# Building a Helical Minibinder against an SGNH/GDSL Hydrolase

Midway along a helix on the surface of this target sits a glycine. It has no side chain, so the helix backbone lies open there, and a binder can reach it directly. The target is an SGNH/GDSL hydrolase family protein from Cyclobacteriaceae, and the sequence used may be one domain of it. Every structure and every change in binding described here was computed; none was measured at the bench.

Target sequence: MKSIYLVIFTLFAMSINTKAQDLKFLALGDSYTIGELVEAQDRFPVQLQQMLVKKNIAISAPVIVARTGWTTDELMEGISIRKPEGTYDLVTLLIGVNNQYRGRSLENYAEEFEQLLQTAIKFAAGDASRVFVVSIPDWGITPFAEKKGVNSTDVGMAIDSFNQIKMEICAKYDVSYTDITEHYRLEGDKKNALASDGLHPSGKIYKHWAKSLLPLVEARLK

Starting binder sequence: MEELFRSFDRYFRALVREIARRRGGVSRRSWRRLRNFLYASYARLYRYFKKKVKKGMSPEEARREFLRLLEMLREAALLRAKRARRDARRRRR

Here is the predicted structure of the unmutated complex.
């Protein structure tokens, strides 16, 4: 009788600990992740977390390691400085627009993105199925790009080349790849699609990115 | 107009042949993905220039711009072929 109570108490204590912990979410990126010129609730990782909670998935607010303007190497440095603790049940990664914007080579991007993907998998406790990569939006279609006088076809071709390398690297590691680029090309120059700089997404576009991720993430987490 | 787009087909097919000469050591799956990338990219360029020429872009300007964009595609495809060959070697050893 006493040994039965000890076993029951131990199992109850272990059960309480597991039920008390929400799933952990890490979001890695740049301005498209930190949400340049939008409120925190409009960031796509925050919107995704809110949608998951509405689906009865107990997941904490994302830990965000992202800064406007970051290239792949700057994100790597940012991670090494911030040193997000532990491992995560969900990791998102969206990076590369600033590599293209600043004229970094496609080969440099390929090498550094692969390193970042391996780092994201480590934060996912080595489980690649917890990592969700998002394609780079085509900023060449924006009013900002028009005002800069850039050739939108040049930007679009470069973004496609970056995204193809990104997708191939994701396939190599069996990591989910979500394409938001074509929707952005169709919707990103419409009324209220962009923030006040005519470049960065509004919360409306970020909602679409979160909705695109939601069924894939929900399927993995349930 | 048909002569212009026939020339685009010739330039693109020459690119595909060039990349195909680097096929050795690339897995069947990696090669298929690279070929699909090339054809999808060309389909996008073809639609773009069809629209631009219809709206008044000269055949001379269209040819010049097509060749410039085709060079961007070539550089991306050569990098992809190089990486695919490297990755195949690493899996065997």
């Amino acid at each position: 009788m006493k040994s039965i109570y000890l076993v029951i108490f131990t199992l109850f204590a272990m059960s309480i600990n597991t039920k008390a912990q929400d799933l952990k979410f890490l979001a890695l990126g740049d301005s498209y992740t930190i949400g340049e010129l939008v409120e925190a609730q409009d960031r796509f990782p925050v919107q995704l977390q809110q949608m998951l909670v509405k689906k009865n998935i107990a997941i904490s607010a994302p830990v965000i390691v992202a800064r406007t303007g970051w290239t792949t190497d700057e994100l790597m440095e940012g991670i090494s400085i911030r040193k997000p603790e532990g491992t995560y049940d969900l990791v998102t990664l969206l990076i590369g627009v600033n590599n293209q914007y600043r004229g970094r080579s496609l080969e440099n991007y390929a090498e550094e993105f692969e390193q970042l993907l391996q780092t994201a998998i480590k934060f996912a406790a080595g489980d690649a199925s917890r990592v969700f990569v998002v394609s780079i939006p085509d900023w060449g279609i924006t009013p900002f790009a028009e005002k800069k006088g850039v050739n939108s076809t040049d930007v679009g071709m470069a973004i496609d080349s970056f995204n193809q390398i990104k997708m191939e690297i994701c396939a190599k590691y069996d990591v989910s790849y979500t394409d938001i680029t074509e929707h952005y090309r169709l919707e990103g120059d419409k009324k209220n699609a962009l923030a006040s700089d005519g470049l960065h997404p509004s919360g409306k576009i970020y909602k679409h990115w979160a909705k695109s991720l939601l069924p894939l993430v929900e399927a993995r987490l349930k | 107009m048909e002569e212009l787009f026939r020339s685009f087909d010739r330039y693109f097919r020459a690119l595909v042949r060039e990349i195909a000469r680097r096929r050795g050591g690339v897995s069947r799956r990696s090669w298929r993905r690279l070929r699909n990338f090339l054809y999808a990219s060309y389909a996008r360029l073809y639609r773009y220039f069809k629209k631009k020429v219809k709206k008044g872009m000269s055949p001379e300007e269209a040819r010049r711009e097509f060749l410039r964009l085709l060079e961007m595609l070539r550089e991306a495809a050569l990098l992809r072929a190089k990486r695919a060959r490297r990755d195949a070697r690493r899996r065997r050893r």

The glycine is the target's Gly156. Around it the surface is mixed. Asp154, Asp160 and Glu168 carry negative charge, as does Glu107 on a neighboring helix. Met157, Ile165 and Leu106 offer greasy patches, while Lys172 and Arg185 are positive.

The binder is a 93-residue minibinder that meets this surface with its second and third helices. In the starting model, its Arg44 made a hydrogen bond to the backbone of Gly156 and a salt bridge with Asp160. Arg33 and Arg80 paired with Glu168, Arg68 with Asp154, and Lys82 with Glu107. Leu79 covered Leu106 and Glu107. This was the first working design, and each mutant below was compared with the working design of its moment.

## Mutant 1: Arg68Asn

The substitution Arg68Asn, on the binder's third helix, replaced a long charged side chain with a short neutral one. Predicted affinity fell sharply, and the working design stayed as it was. Arg68 had formed a salt bridge with the target's Asp154. For Asn68 the model offered no placement reliable enough to read contacts from. A likely reason for the fall is that asparagine has no charge to pair with the aspartate.

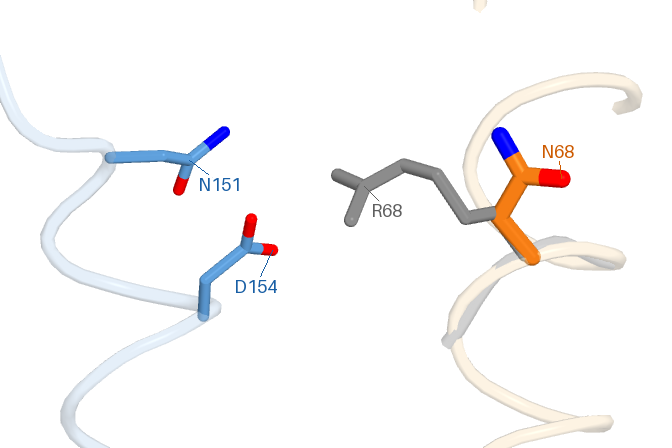
Close-up of Arg68Asn laid onto the earlier design's pose, with the old side chain in gray, the new one in orange and the target's Asn151 and Asp154 in blue. Throughout, dashed lines are the polar contacts of just the one model drawn; some don't hold up in repeat predictions, and the text doesn't count them.

## Mutant 2: Arg33Glu, Phe37Leu and Arg68Pro

This mutant combined Arg33Glu and Phe37Leu on the second helix with Arg68Pro on the third. There was a steep drop in predicted affinity, so none of the three was kept. Arg33 had packed against the target's Glu168 and formed a salt bridge with it, Phe37 had rested on Gln164, and Arg68 had paired with Asp154. The new side chains could not be placed with confidence. Glu33 would probably have set negative charge against negative Glu168, but the three effects cannot be separated.

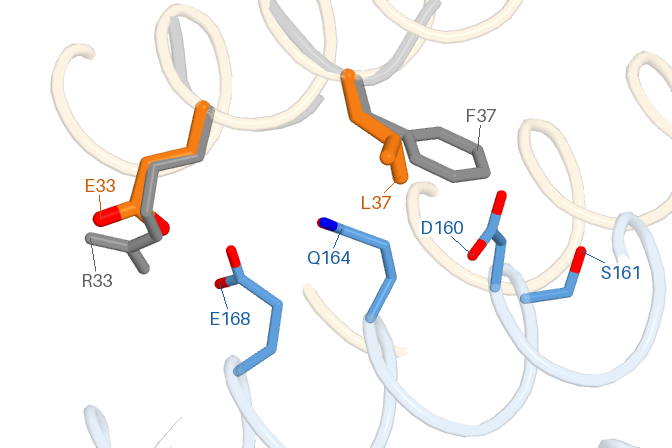
Close-up of Phe37Leu and Arg33Glu laid onto the earlier design's pose, with the target's Asp160, Ser161, Gln164 and Glu168.

## Mutant 3: Arg44Lys

Arg44Lys kept the positive charge at the residue facing the target's glycine. Even so, predicted affinity fell sharply, and arginine remained in the working design. Lys44 still formed a salt bridge with the target's Asp160 and still lay near the like-charged Arg185. What disappeared was the hydrogen bond to the backbone of Gly156, along with the packing there. Charge alone was apparently not enough, perhaps because lysine has fewer hydrogen-bonding groups than arginine.

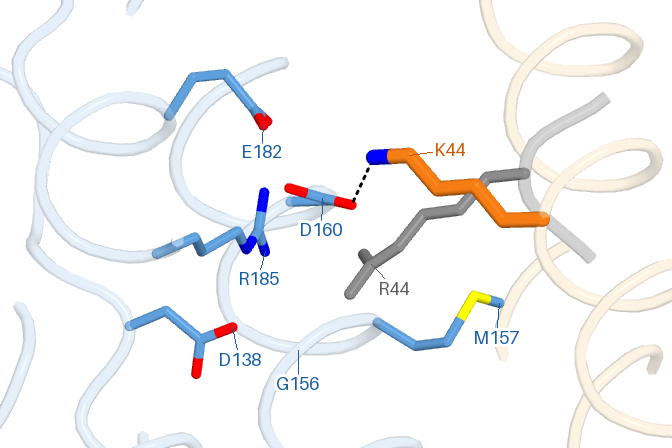
Close-up of Arg44Lys with the target's Asp138, Gly156, Met157, Asp160, Glu182 and Arg185.

## Mutant 4: Arg44Glu, Lys82Phe and Asp87Ser

Here Arg44Glu was joined by two substitutions on the third helix, Lys82Phe and Asp87Ser. Predicted affinity went down steeply, and the working design was unchanged. Before the change, Arg44 paired with the target's Asp160, Lys82 with Glu107, and Asp87 with Lys172. No trustworthy pose emerged for the replacements. All three substitutions removed a charge that had an opposite partner, which may explain the fall, though not how much each contributed.

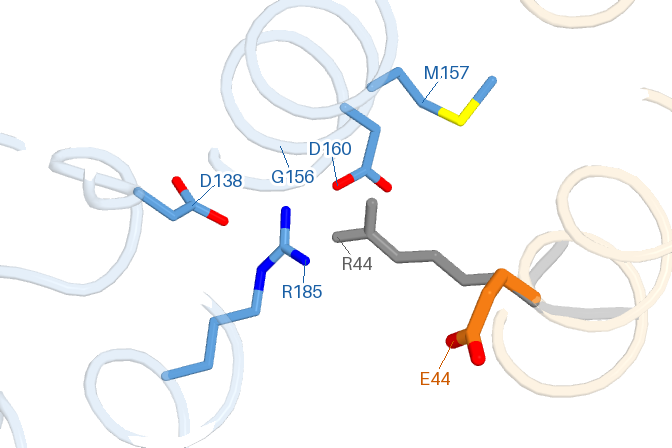
Close-up of Arg44Glu laid onto the earlier design's pose, with the target's Asp138, Gly156, Met157, Asp160 and Arg185.

## Mutant 5: Arg33Lys, Phe37Gln and Arg83Phe

Arg33Lys preserved charge, Phe37Gln exchanged an aromatic ring for a polar chain, and Arg83Phe did roughly the reverse on the third helix. The mutant was predicted to bind far more weakly and was set aside. Arg33 had contacted the target's Glu168, Phe37 had packed on Gln164, and Arg83 had packed on Ala110 while pairing with Glu114. The model was unsure where the new side chains would go. Phe83 could not have kept the salt bridge with Glu114, but the blame may lie with any of the three.

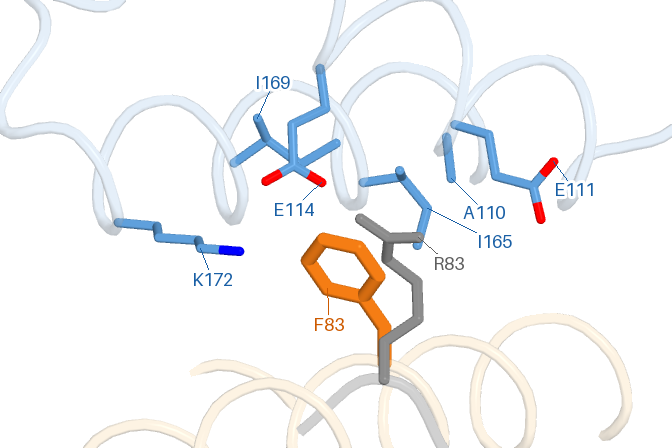
Close-up of Arg83Phe with the target's Ala110, Glu111, Glu114, Ile165, Ile169 and Lys172.

## Mutant 6: Arg44Leu

Arg44Leu put a purely greasy side chain opposite the target's glycine. Predicted affinity fell sharply once more, and Arg44 stayed. The arginine's hydrogen bond to the backbone of Gly156 and its salt bridge with Asp160 had no counterpart that could be read from the new model. Leucine can make neither kind of contact, which probably accounts for the loss.

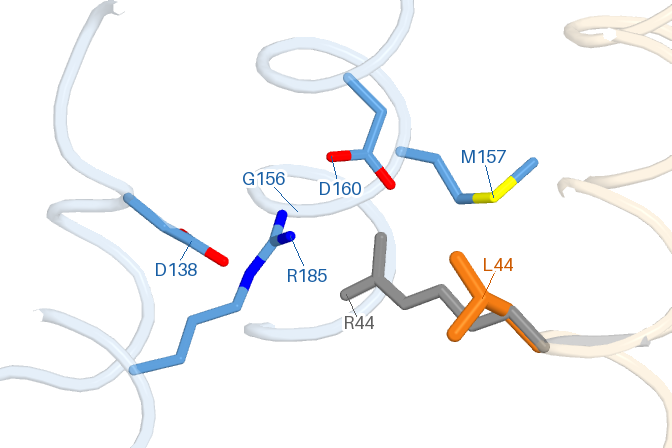
Close-up of Arg44Leu laid onto the earlier design's pose, with the target's Asp138, Gly156, Met157, Asp160 and Arg185.

## Mutant 7: Leu79Trp

Leu79Trp enlarged a greasy residue on the binder's third helix. The result was a large fall in predicted affinity, and leucine was retained. Locally, the contacts looked richer: Trp79 still covered the target's Leu106 and Glu107, added Ala110 and Ile165, and made a hydrogen bond to Glu107. Elsewhere, the binder's Arg33 lost its salt bridge with Glu168, Arg83 its packing on Ala110, and Asp87 its packing on Lys172. The bulk of tryptophan may have cost more around it than it gained.

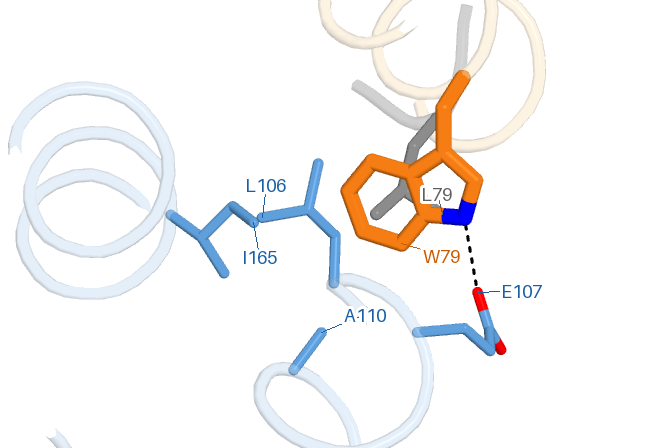
Close-up of Leu79Trp with the target's Leu106, Glu107, Ala110 and Ile165.

## Mutant 8: Tyr46Arg, Tyr48Arg and Leu79Val

Two second-helix substitutions, Tyr46Arg and Tyr48Arg, came together with Leu79Val on the third helix. Predicted affinity was essentially unchanged, and the working design was not replaced. Position 46 had no lasting contact with the target before or after. Arg48 kept the tyrosine's packing on the target's Thr153 and added a hydrogen bond to it. Val79 still touched Glu107 but no longer Leu106, and the binder's Arg33 lost its salt bridge with Glu168. Gains and losses may have cancelled, valine being smaller than leucine, but the mutant does not show this directly.

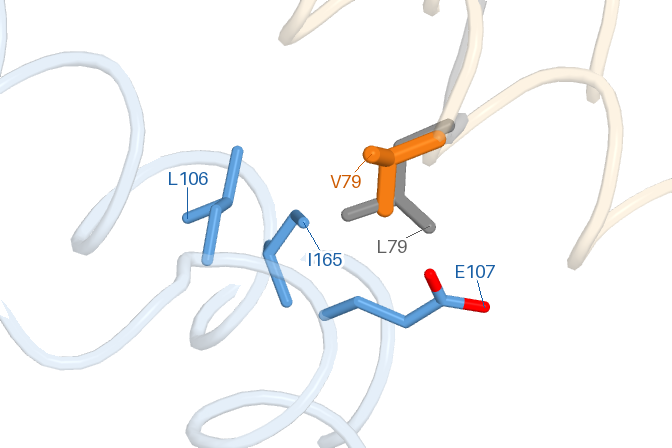
Close-up of Leu79Val with the target's Leu106, Glu107 and Ile165.

## Mutant 9: Tyr48Glu

Tyr48Glu replaced the same second-helix tyrosine with a shorter, negatively charged residue. Predicted affinity rose, and the substitution was carried into the working design. Tyr48 had only packed on the target's Thr153; Glu48 kept that packing and formed a hydrogen bond as well. The added polar contact probably helped. It is not a complete account, since Arg48 gained a similar bond without a net rise, although two other substitutions accompanied it.

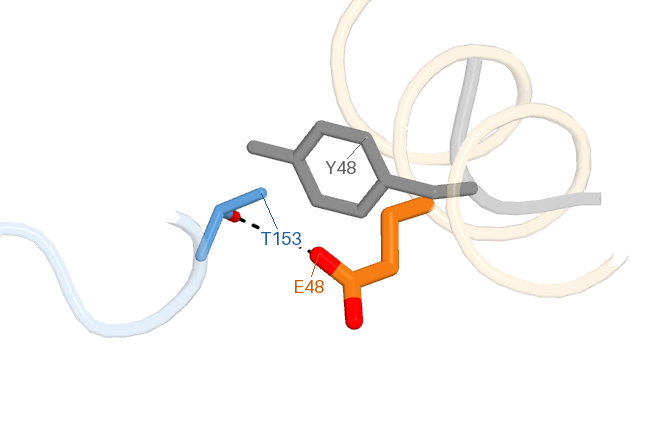
Close-up of Tyr48Glu with the target's Thr153.

## Mutant 10: Glu75His

Glu75His altered a third-helix residue that had no steady contact with the target. Predicted affinity nevertheless fell sharply, and the working design kept Glu75. His75 could not be placed with confidence either. The contacts offer no explanation, so the case is best remembered as a warning that a residue away from the interface may still matter to the prediction.

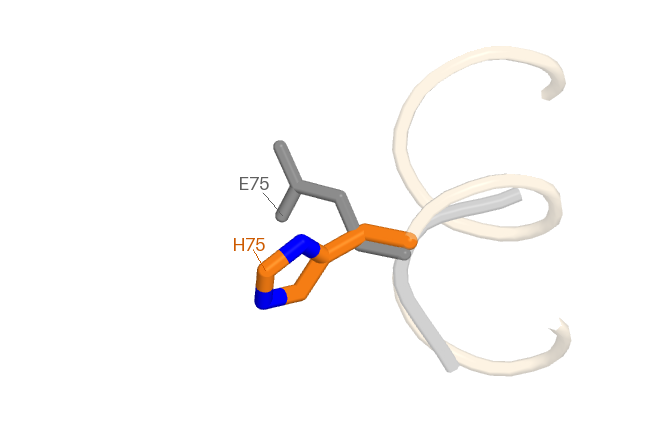
Close-up of Glu75His laid onto the earlier design's pose, with no target residue close enough to be drawn.

## Mutant 11: Glu48Tyr, Val53Leu and Asp87Glu

Glu48Tyr restored the original tyrosine, while Val53Leu and Asp87Glu each lengthened a side chain without changing its general character. Predicted affinity fell by a large margin, and Glu48 stayed in place. Tyr48 again packed on the target's Thr153 but lacked the hydrogen bond. Position 53 touched nothing steadily in either version, and Glu87 kept both the packing and the salt bridge with the target's Lys172. The lost hydrogen bond is a plausible contributor, though the grouping prevents a firm assignment.

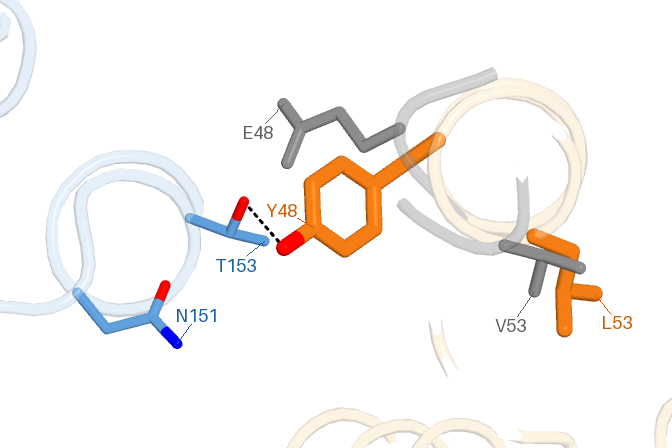
Close-up of Glu48Tyr and Val53Leu with the target's Asn151 and Thr153.

## Mutant 12: Lys52Gln

Lys52Gln removed a positive charge near the end of the binder's second helix. The predicted effect was a sharp loss of affinity, and lysine was kept. Lys52 had made only a marginal contact with the target's Thr153, and Gln52 had no dependable pose. Such a slight contact does not account for so large a fall, and the reason remains open.

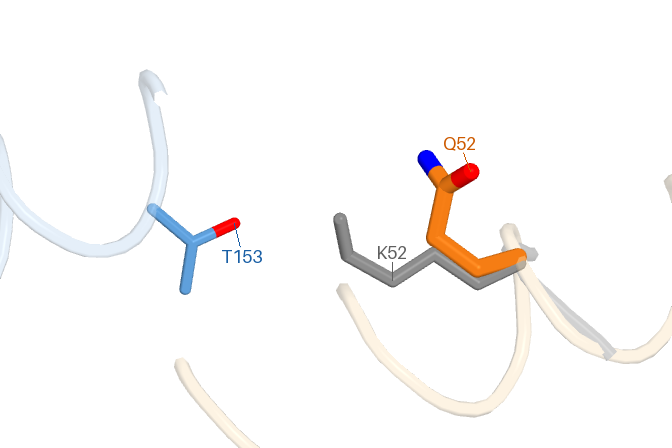
Close-up of Lys52Gln laid onto the earlier design's pose, with the target's Thr153.

## Mutant 13: Phe37Leu, Arg44Gln and Lys82Leu

Phe37Leu and Arg44Gln on the second helix were combined with Lys82Leu on the third. Predicted affinity dropped steeply, leaving the working design intact. Phe37 had by then packed on the target's Asp160, Ser161 and Gln164, Arg44 had paired with Asp160, and Lys82 with Glu107. None of the replacements settled into a reliable pose. The loss of two positive charges facing acidic residues is a likely factor, but the contribution of Phe37Leu cannot be isolated.

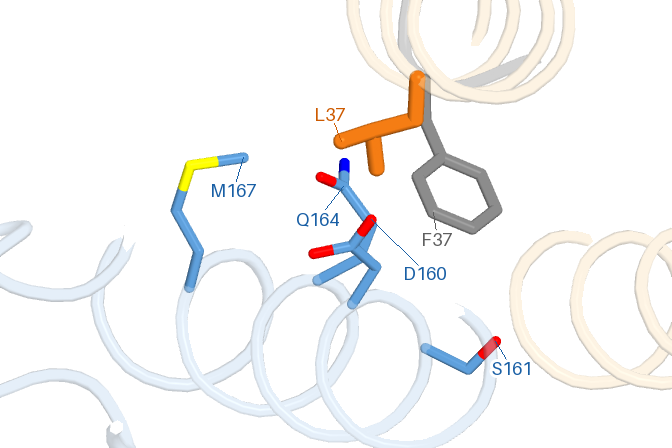
Close-up of Phe37Leu laid onto the earlier design's pose, with the target's Asp160, Ser161, Gln164 and Met167.

## Mutant 14: Lys82Asn

Lys82Asn tested position 82 by itself. Predicted affinity fell sharply, so the lysine stayed. Its salt bridge with the target's Glu107 vanished, and Asn82 made no steady contact in its place. Asparagine is shorter and uncharged, which probably explains why it could not stand in for lysine.

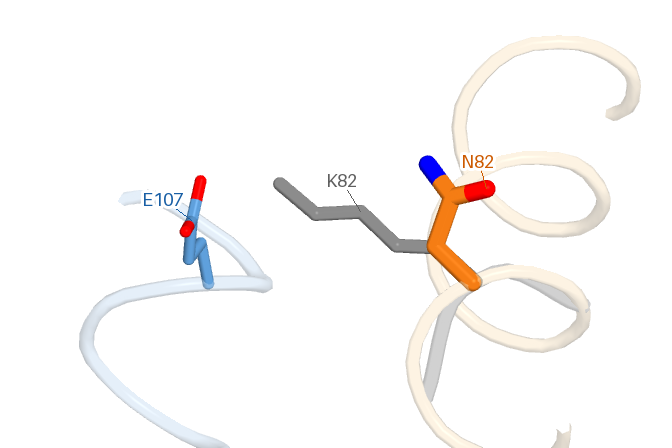
Close-up of Lys82Asn with the target's Glu107.

## Mutant 15: Leu69Asn

Leu69Asn exchanged a greasy third-helix residue for a polar one. Predicted affinity rose, and Asn69 joined Glu48 in the working design. Leu69 had packed on the target's Thr153, Asp154 and Met157. Asn69 still packed on Thr153 and Met157, but now met Asp154 through a hydrogen bond. A polar side chain probably suits an aspartate better than a greasy one. Nearby, the binder's Phe37 and Ser41 gained packing on Met157 while Leu45 lost it.

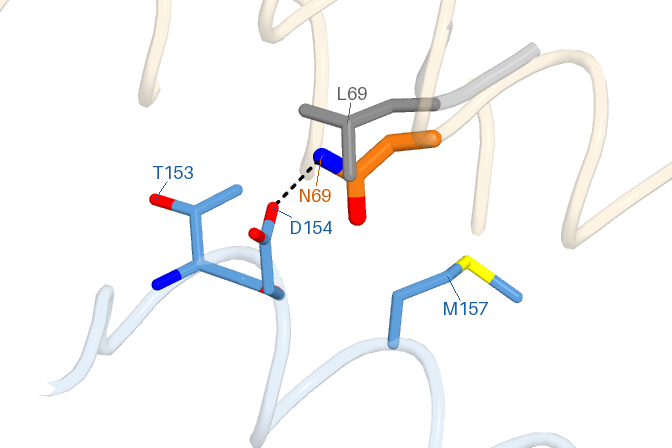
Close-up of Leu69Asn with the target's Thr153, Asp154 and Met157.

## Mutant 16: Arg44Lys, Leu73Ile and Ala76Leu

Arg44Lys returned, this time beside Leu73Ile and Ala76Leu on the third helix. Predicted affinity barely moved, and the working design was left alone. Lys44 kept the salt bridge with the target's Asp160 but lost the packing on Gly156. Ile73 packed on Met157 just as Leu73 had. Leu76 reached beyond Ser161 to Leu106, Gln164 and Ile165. That larger greasy contact may have offset losses elsewhere, including Glu48's packing on Thr153, but the combination cannot prove it.

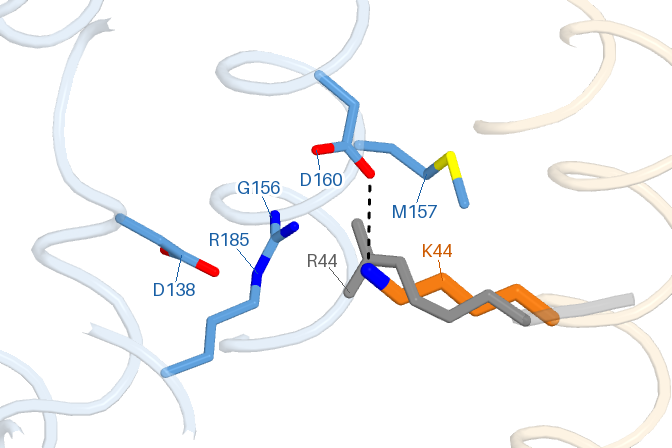
Close-up of Arg44Lys with the target's Asp138, Gly156, Met157, Asp160 and Arg185.

## Mutant 17: Arg80Ser, Arg83Leu and Asp87Asn

Three third-helix substitutions, Arg80Ser, Arg83Leu and Asp87Asn, each replaced a charged residue with a neutral one. Predicted affinity rose, and all three entered the working design. Arg80 had paired with the target's Glu168; Ser80 instead made a hydrogen bond to Gln164. Arg83 had paired with Glu111 and Glu114, whereas Leu83 packed on Ile165 and Ile169. Asn87 gave up the salt bridge with Lys172 but still packed there, and made hydrogen bonds to the side chain and backbone of Glu168. Leucine's match to two isoleucines is a plausible benefit, but the credit belongs to the group.

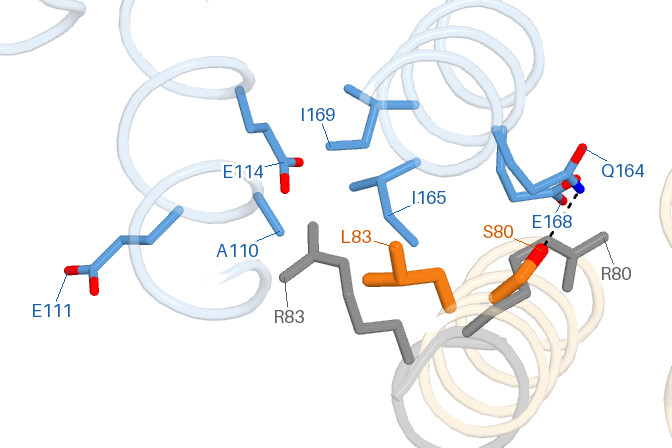
Close-up of Arg83Leu and Arg80Ser with the target's Ala110, Glu111, Glu114, Gln164, Ile165, Glu168 and Ile169.

## The best design

The last working design was the best overall, with predicted affinity far above that of the starting binder. It carried Tyr48Glu, Leu69Asn, Arg80Ser, Arg83Leu and Asp87Asn.

Best binder sequence: MEELFRSFDRYFRALVREIARRRGGVSRRSWRRLRNFLYASYARLYREFKKKVKKGMSPEEARREFLRNLEMLREAALLSAKLARRNARRRRR

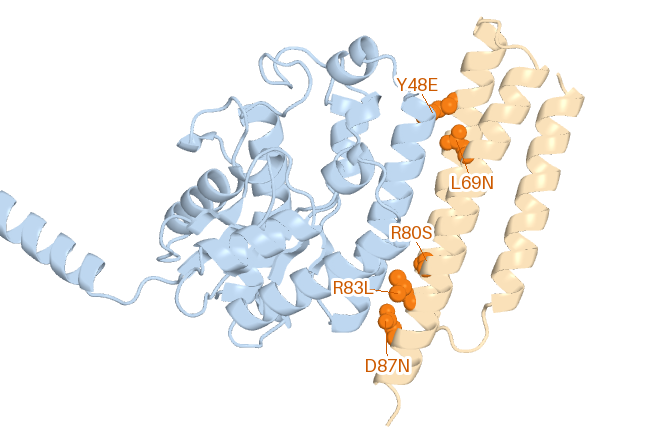
The whole final complex, with the target in pale blue, the binder in pale orange and the side chains that differ from the start shown as orange spheres.

## What this target wants from a binder

The predictions favored a binder that meets each part of this mixed surface on its own terms. Opposite the target's Gly156 and Asp160, they favored arginine at binder position 44. Lysine and leucine each brought a sharp predicted fall when tried alone, although lysine was tolerated in one later combination. Opposite Asp154, they favored a positive Arg68 with a polar Asn69 beside it. Near Thr153, Glu48 was favored over tyrosine, and Lys52 over glutamine for reasons the contacts leave unclear.

In the greasy parts of the site, size mattered as well as character. Leu79 was favored over the larger tryptophan, while valine was tried only in company. Phe37 lay against Met157, Asp160, Ser161 and Gln164 in the best model; its replacements appeared only in losing groups, so its importance is likely but unproven. The same caution applies to Arg33, which faces Glu168.

Toward the far end of the third helix, the set of Ser80, Leu83 and Asn87 was favored over three charged residues, without showing which mattered most. Yet charge should not be stripped away freely: losing Lys82 alone was costly in the prediction, even though its salt bridge with Glu107 no longer appeared in the best model.

What the predictions advise against is removing a charge that has an opposite partner without supplying another good contact, crowding Leu79, and assuming that a residue without contacts, such as Glu75, is free to change. More contacts did not always mean higher predicted affinity, and only laboratory measurement can show whether any of these designs binds.